Interviewer: A tyrosine stands out at this site, in a loop just after a leucine and a proline. It belongs to an autotransporter outer membrane beta-barrel domain-containing protein from Mesorhizobium, and our sequence may be just one domain.

The target is: MLPGFASGIRVGGIRALSISGTPVTTATEDSAYAGFTAVASGGTLPYTYSLVGLWPPGITVNSGSGAVSGTPTTPGTYASLSVRVTDGVAATADLAAFTITVAVSGATSQAMTPSAYVNSNGPRQSMLPGTFINEA

The starting minibinder, 82 residues long, is: LERILRKFKRRLKDLAKNMDNKKEAEKVIDEYAEKLKDAVESGDKKEVINTLEDFRDELVDLGLNEAKVDQVLNDTYSDIYN

Predicted starting complex, target first:
């Protein structure tokens, strides 16, 4: 038996579909993306999640749970990404657009040119990565 | 299924812990856990969805936060389906 409310008159009739989540914006090639879960609220069940934009190959979303995970295989900067939820009546909501940066992998390449300060002569951001490998 | 339902009940009861109507909420949570189990065992996905939507409406009416409720319900649906 359901609670005694008349089914045609629902007090909590707020059904605005929304989606939330905190995207992880960094990853490394061939390393597991830390991932996040998009969470829908409101609207009409069931929810179906999909990726919007040109995502790094290797990252996917579970269409039923909203879990975004995977292992990216191609380094680069992937802008204008989002996650879309579609509810049971085809309404949609998208996360705010974000960018994922996939760094190159490898022990010999830091690909960390943002850290390429002069060696302790300038800013205090000295040599935390230390040595650039092979200067090739 | 039983592990999924146990986790489901625990999460929802934690959300209701600080509420004046805690007893009513916990009773509703236990009742809907059994209804959900019956709906899943029936094999009818429509009944599962209807049960979860009725549950959402009831919990929100009792004063639980809708976003947190929906998160638990969505996780539970995914666990059952998966």

Where do the verdicts come from?

Designer: Every structure and every change in binding is computed by a model, and none is measured. Each candidate carries mutations to the incumbent, the best binder so far, and is compared with it.

Interviewer: Take E53N+A67K, in the binder's third and fourth helices. What do Glu53 and Ala67 touch?

Designer: That is unclear, because the starting binder has no reliable placement. The pair is predicted to improve binding and becomes the incumbent. Asn53 rests against target Thr44 and Leu45, hydrogen-bonding to the Leu45 backbone, while Lys67 hydrogen-bonds to target Ser20 and lies against Val39. Either could help settle the helices.

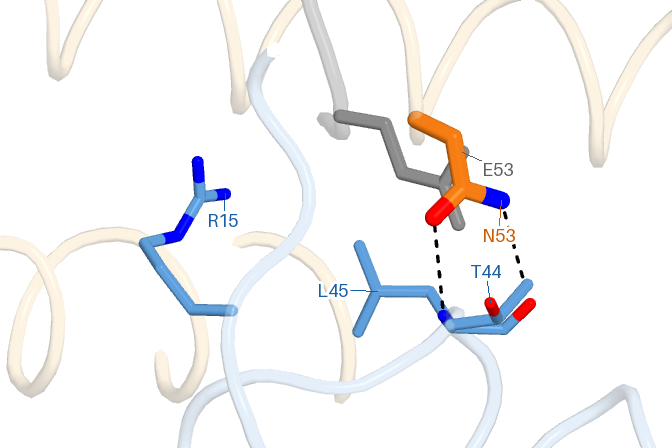
E53N near target Arg15, Thr44 and Leu45, with the old side chain gray, the new one orange and target residues blue. Throughout, dashed lines are the polar contacts of just the one model drawn; only those that persist from model to model count as bonds in the text.

Interviewer: What about D57E+Y77R?

Designer: Binder Asp57 forms a salt bridge with target Arg15, and Tyr77 leans on target Pro46. Predicted affinity decreases sharply, with no dependable docking left. Glutamate may overshoot the salt bridge, and arginine gives up an aromatic face well suited to proline.

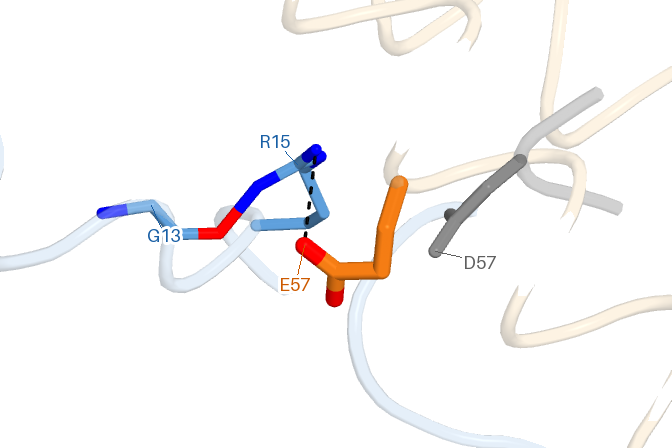
D57E beside target Gly13 and Arg15.

Interviewer: And I49V+L52M+V60W+N74W?

Designer: Binder Ile49 contacts target Pro46, Leu52 grazes Leu45, and Val60 has no regular partner. Asn74 sits against target Leu45 and Tyr47, hydrogen-bonding to the backbones of Tyr47 and Gly64. The set is predicted to impair binding severely, and the placement becomes uncertain. Tryptophan probably cannot reproduce those backbone bonds, though the other mutations may contribute.

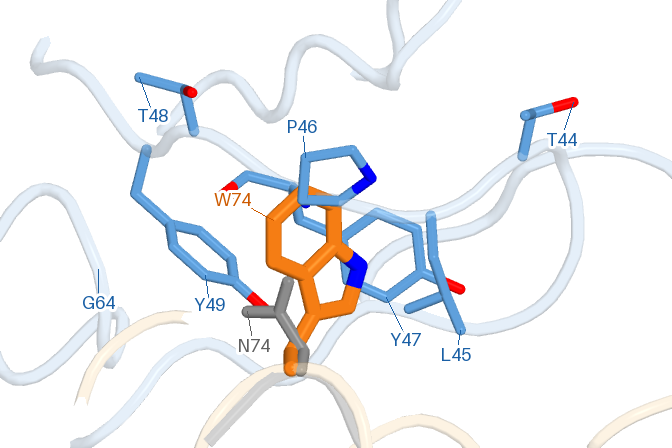
N74W, overlaid on the earlier pose, near target Leu45, Pro46, Tyr47 and Gly64.

Interviewer: How does R56W+K67L fare?

Designer: Binder Arg56 presses against target Arg15, despite their like charges, and hydrogen-bonds to the Gly43 backbone. Lys67 has its Ser20 and Val39 contacts. This is computed to be highly unfavorable, and no clear binding mode emerges. Leucine cannot hydrogen-bond to the serine, and tryptophan may crowd the loop.

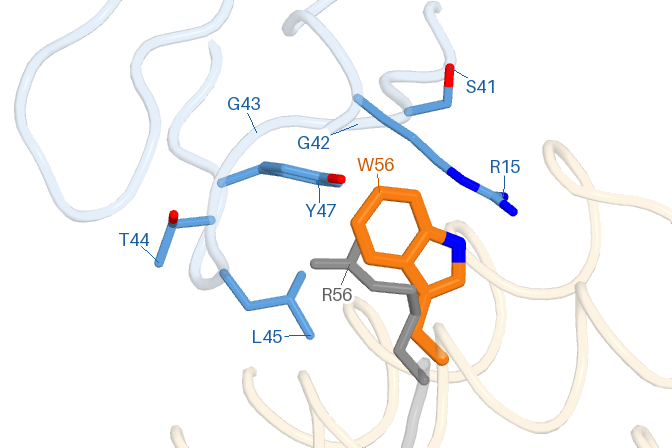
R56W near target Arg15, Gly43 and Leu45.

Interviewer: What happens with D70A+S78N, both in helix four?

Designer: Binder Asp70 touches and hydrogen-bonds to target Ser41 and Tyr47, and also bonds to the Gly42 backbone. Ser78 just brushes target Gly64. Predicted affinity increases, so both mutations stay. Ala70 nestles against Tyr47, and Asn78 reaches Gly64 with a backbone hydrogen bond. Binder Asp57 gains a salt bridge to target Arg10, and Glu66 now bonds to the Gly42 backbone. Burying aspartate may cost more than its hydrogen bonds repay, but the longer asparagine could equally explain the gain.

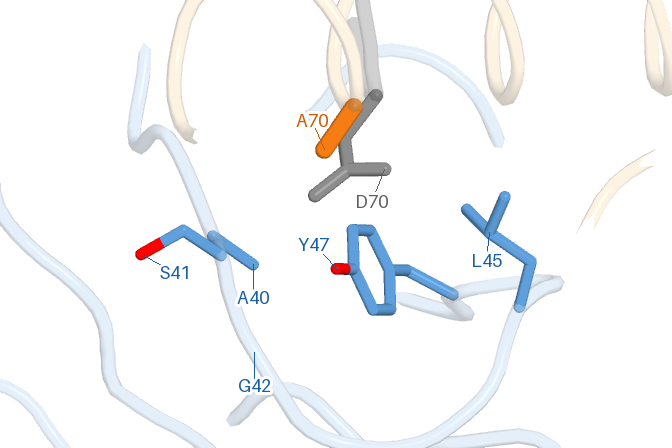
D70A beside target Ser41, Gly42 and Tyr47.

Interviewer: Then D57N+V60I, in helix three?

Designer: Binder Asp57 now bridges target Arg10 and Arg15, and Val60 lies against Arg15. The pair is predicted to diminish binding. Ile60 keeps its contact, but Asn57 only skims target Gly12. The missing negative charge is the likeliest cause.

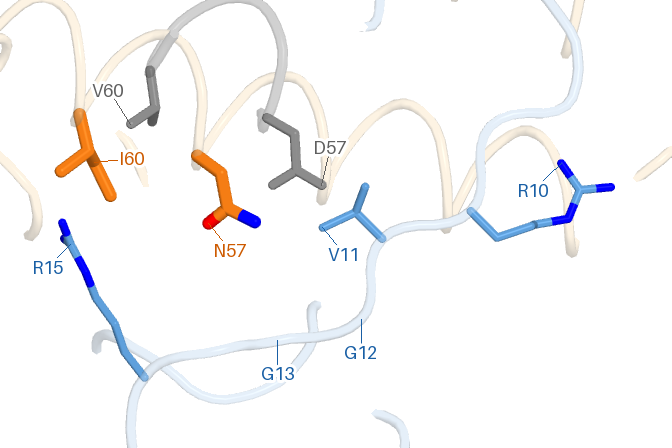
D57N+V60I near target Arg10, Gly12 and Arg15.

Interviewer: What of D61E+Y77S?

Designer: Binder Asp61 hardly reaches target Arg15, while Tyr77 covers Pro46. The result is computed to be unfavorable. Glu61 finds no lasting partner and Ser77 scarcely meets the proline. The binder's Asp57 also loses target Arg10, and its Leu73 loses target Leu45. Removing the ring plausibly loosens the surrounding interface.

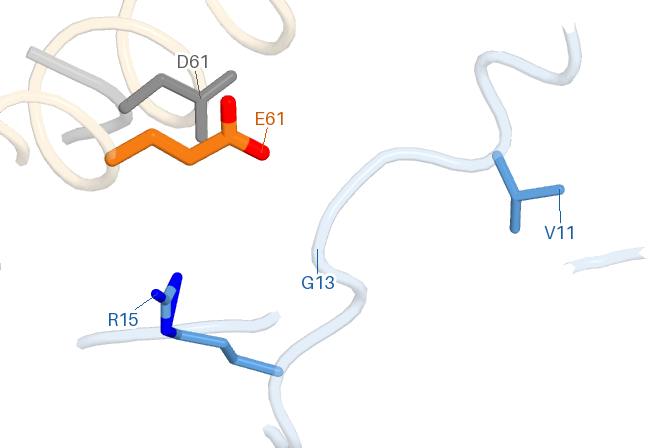
D61E near target Val11, Gly13 and Arg15.

Interviewer: Suppose D61E has a different companion, in N53E+D61E.

Designer: Binder Asn53 holds target Thr44 and Leu45, while Asp61 is peripheral. Predicted affinity decreases steeply, and the model cannot place the binder reliably. The previous candidate stays docked with Glu61, so suspicion falls on Glu53. Unlike asparagine, glutamate has no side-chain hydrogen to donate to a backbone carbonyl.

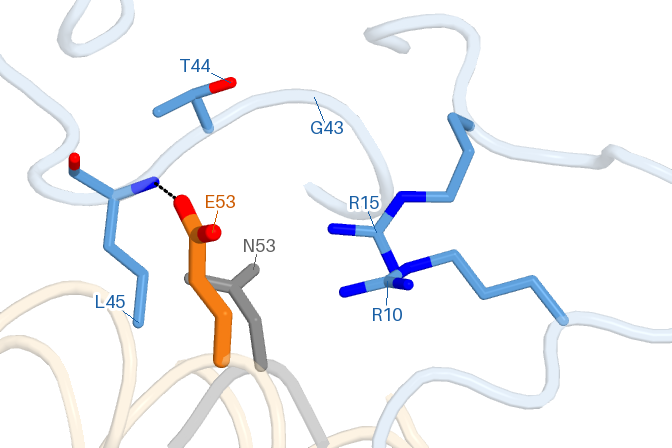
N53E near target Arg15, Thr44 and Leu45.

Interviewer: And N53E+N78S?

Designer: These restore the starting residues where Asn53 bonds to the backbone of target Leu45 and Asn78 to that of Gly64. They are predicted to impair binding greatly, again without a settled arrangement. An earlier incumbent docks with Ser78, which strengthens the inference that Asn53 is an anchor.

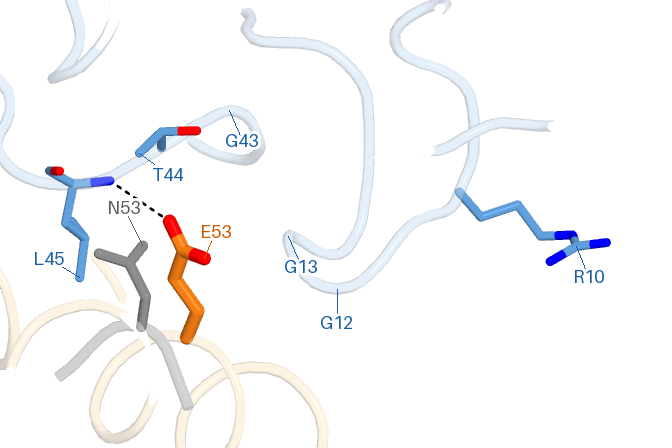
N53E beside target Gly43, Thr44 and Leu45.

Interviewer: What does E34Q+R56D+E66D+D75Q do?

Designer: Binder Glu34, in helix two, and Asp75 make no consistent contact. Arg56 bonds to the target's Gly43 backbone near Arg15, while Glu66 pairs with Arg15 and bonds to the Gly42 backbone. The combination is predicted to boost binding and takes over as incumbent. Asp56 forms a salt bridge with Arg15 and touches Leu45. Asp66 retains only glancing contact with Arg15 and Ser41, Gln75 brushes target Ser65, and Gln34 stays clear. Turning repulsion into attraction at 56 is an appealing explanation, although that mutation is not isolated.

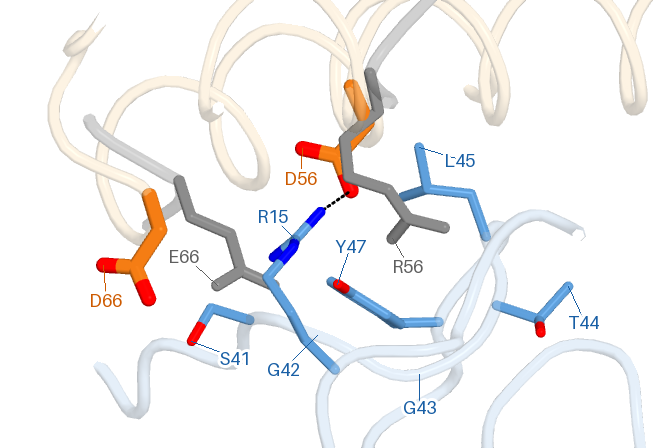
R56D+E66D near target Arg15, Ser41 and Leu45.

Interviewer: How about D56H+A70F?

Designer: Binder Asp56 has that Arg15 bridge and Leu45 contact, and Ala70 fits against target Ser41 and Tyr47. Predicted affinity decreases heavily, and the docking becomes doubtful. Histidine removes the negative charge, and phenylalanine probably needs more room than alanine's niche offers.

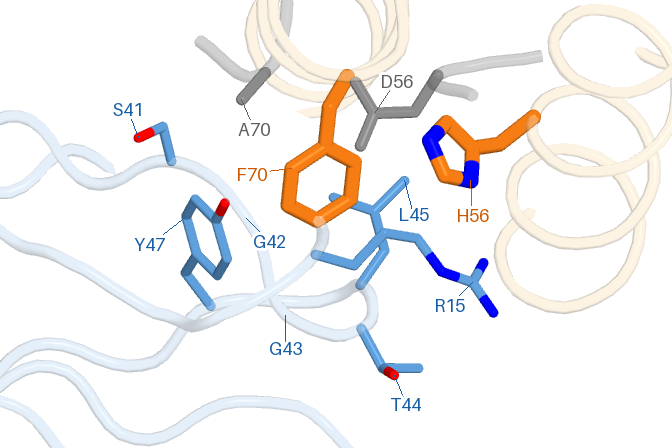
D56H+A70F near target Arg15, Ser41 and Tyr47.

Interviewer: Consider D66N+N74I.

Designer: Binder Asp66 is on the fringe of target Arg15 and Ser41, while Asn74 bonds to the Tyr47 and Gly64 backbones. The pair is computed to be strongly unfavorable, leaving no trustworthy placement. Isoleucine, like tryptophan, cannot stand in for the amide, which may leave those backbone groups unsatisfied.

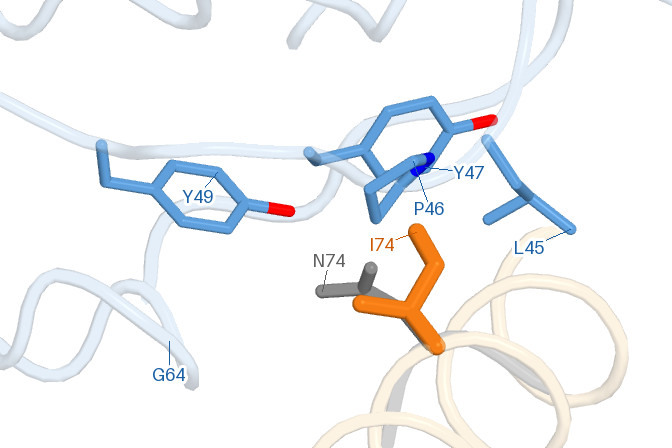
N74I, overlaid on the earlier pose, near target Leu45, Tyr47 and Gly64.

Interviewer: And D66N+Q71D?

Designer: Alongside Asp66's light contacts, binder Gln71 skirts target Thr37 and Val39. This is predicted to diminish binding markedly, although the binder stays docked. Asn66 touches much as aspartate does, Asp71 settles against Val39, and binder Lys67 shifts from Val39 to Ser41. These contacts do not explain so large a drop. Lost charge near Arg15, or new charge against valine, might matter.

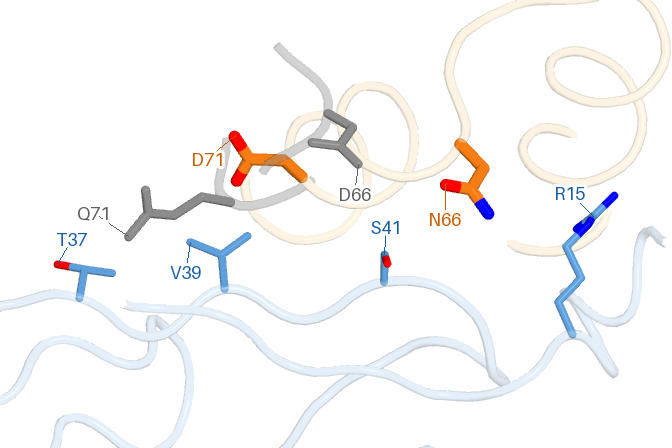
D66N+Q71D near target Arg15, Thr37, Val39 and Ser41.

Interviewer: What comes of D20K+F55M?

Designer: Neither binder Asp20, in a loop, nor Phe55, in helix three, regularly meets the target. The pair is predicted to improve binding, giving a new incumbent. The replacements also stay off the interface, though binder Asp66 now rests on target Ser41. Any effect is presumably indirect, and the contacts leave it largely unexplained.

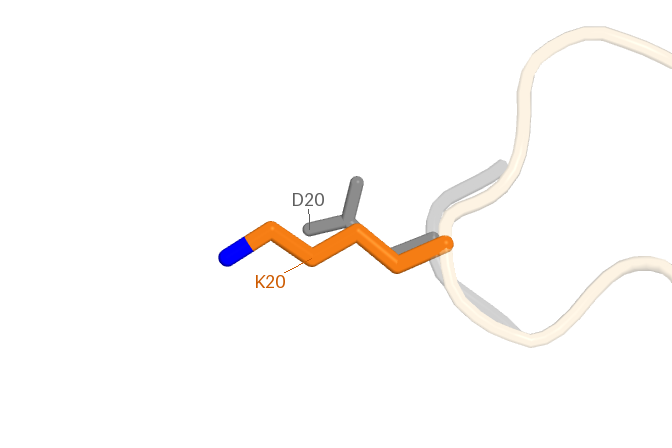
D20K, with no target residue close enough to be drawn.

Interviewer: What about N18G+N50K?

Designer: Binder Asn18, in a loop, and Asn50, in helix three, both lack steady partners. Predicted affinity is essentially unchanged, so the incumbent stands. Neither replacement engages the target either.

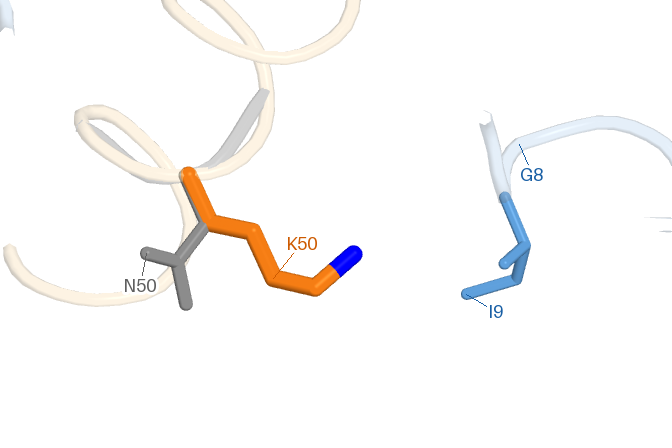
N50K, with the old binder overlaid on the new pose, near target Gly8 and Ile9.

Interviewer: And K35L+N50K?

Designer: Binder Lys35, in helix two, is also off the interface. The outcome is computed to be about neutral, and the pair is not kept. Both new side chains remain free of the target, while binder Asp56 picks up contact with target Leu45. Position 50 seems tolerant of lysine.

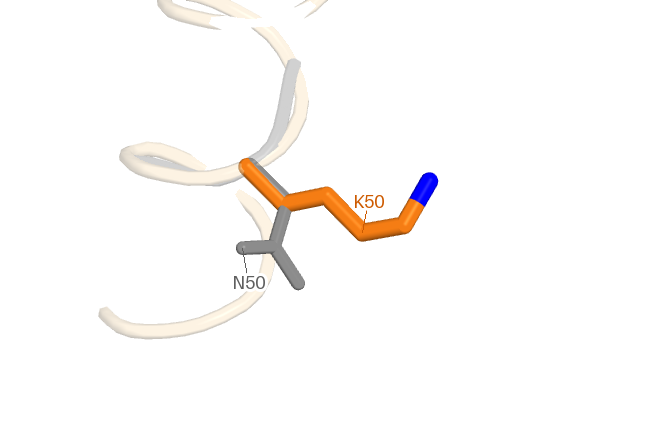
N50K, with the old binder overlaid on the new pose and no target residue near enough to show.

Interviewer: How does D56E+D57E+L73V+Y77M turn out?

Designer: The binder's aspartates pair with target Arg15, Asp57 also with Arg10, while Leu73 meets Leu45 and Tyr77 meets Pro46. Predicted affinity decreases drastically, and no convincing complex forms. The charges are preserved, so reach and shape probably matter, though no single mutation can be blamed.

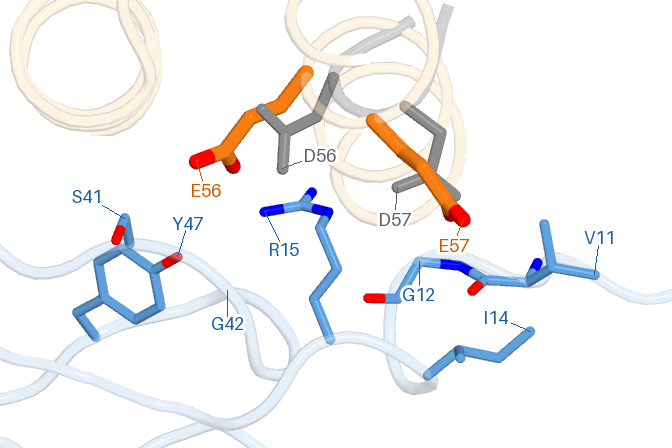
D56E+D57E near target Gly12, Arg15 and Ser41.

Interviewer: And N53M+N78Y?

Designer: Binder Asn53 and Asn78 bond to the backbones of target Leu45 and Gly64, respectively. The exchange is predicted to impair binding. Met53 touches target Arg10 and Thr44 but loses the Leu45 bond. Tyr78 lies against target Pro46 and Gly64 and bonds to the Tyr47 backbone. Binder Lys67 gains hydrogen bonds, and Leu52 replaces Leu73 against target Leu45. The new contacts apparently cannot make up for those surrendered.

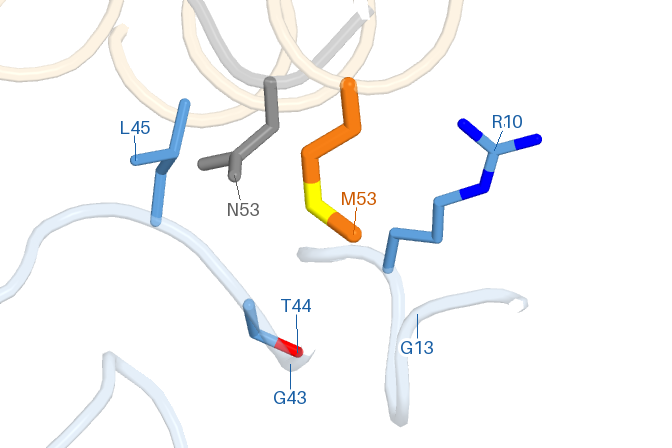
N53M near target Arg10, Thr44 and Leu45.

Interviewer: Which design comes out best overall?

Designer: The incumbent carrying E53N+A67K, D70A+S78N, E34Q+R56D+E66D+D75Q and D20K+F55M. Its interface is confidently modelled, and its predicted binding is far better than the start's.

Its sequence is: LERILRKFKRRLKDLAKNMKNKKEAEKVIDEYAQKLKDAVESGDKKEVINTLNDMDDELVDLGLNDKKVAQVLNQTYNDIYN

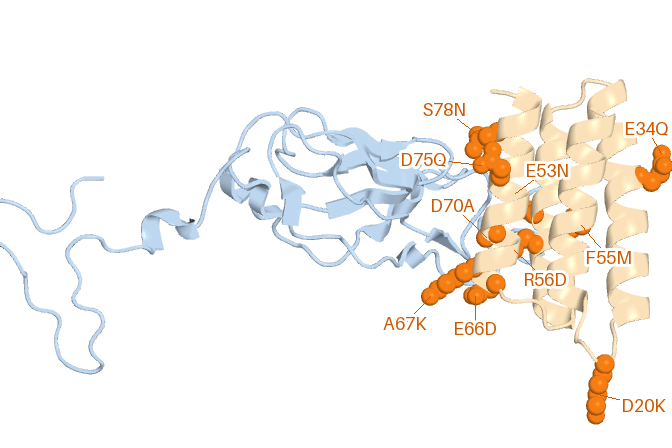
The final complex, with the target pale blue, the binder pale orange and side chains that differ from the start as orange spheres.

Interviewer: So what does this target want from a binder?

Designer: The predictions favor two helices gripping the target loop from Thr44 to Tyr47. Asparagines at binder positions 53, 74 and 78 bond to the backbone of target Leu45, Tyr47 and Gly64, with the best evidence for 53. Binder Leu73 supplies a hydrophobic partner for target Leu45, and Ile49 and Tyr77 do so for Pro46. A small alanine at 70 fits against target Ser41 and Tyr47.

The target's arginines call for short acidic side chains, binder Asp56 for Arg15 and Asp57 for both Arg10 and Arg15, with Val60 alongside. On the target's strands, binder Lys67 engages Ser20 and Val39, and Asp66 meets Ser41.

The predictions disfavor glutamate or methionine at 53, hydrophobic replacements at 67 or 74, bulky rings at 56 or 70, and loss of the ring at 77. They also disfavor lengthening the aspartates at 56 and 57, or neutralizing those at 56, 57 and 66. Since every candidate combines mutations, each preference remains an inference.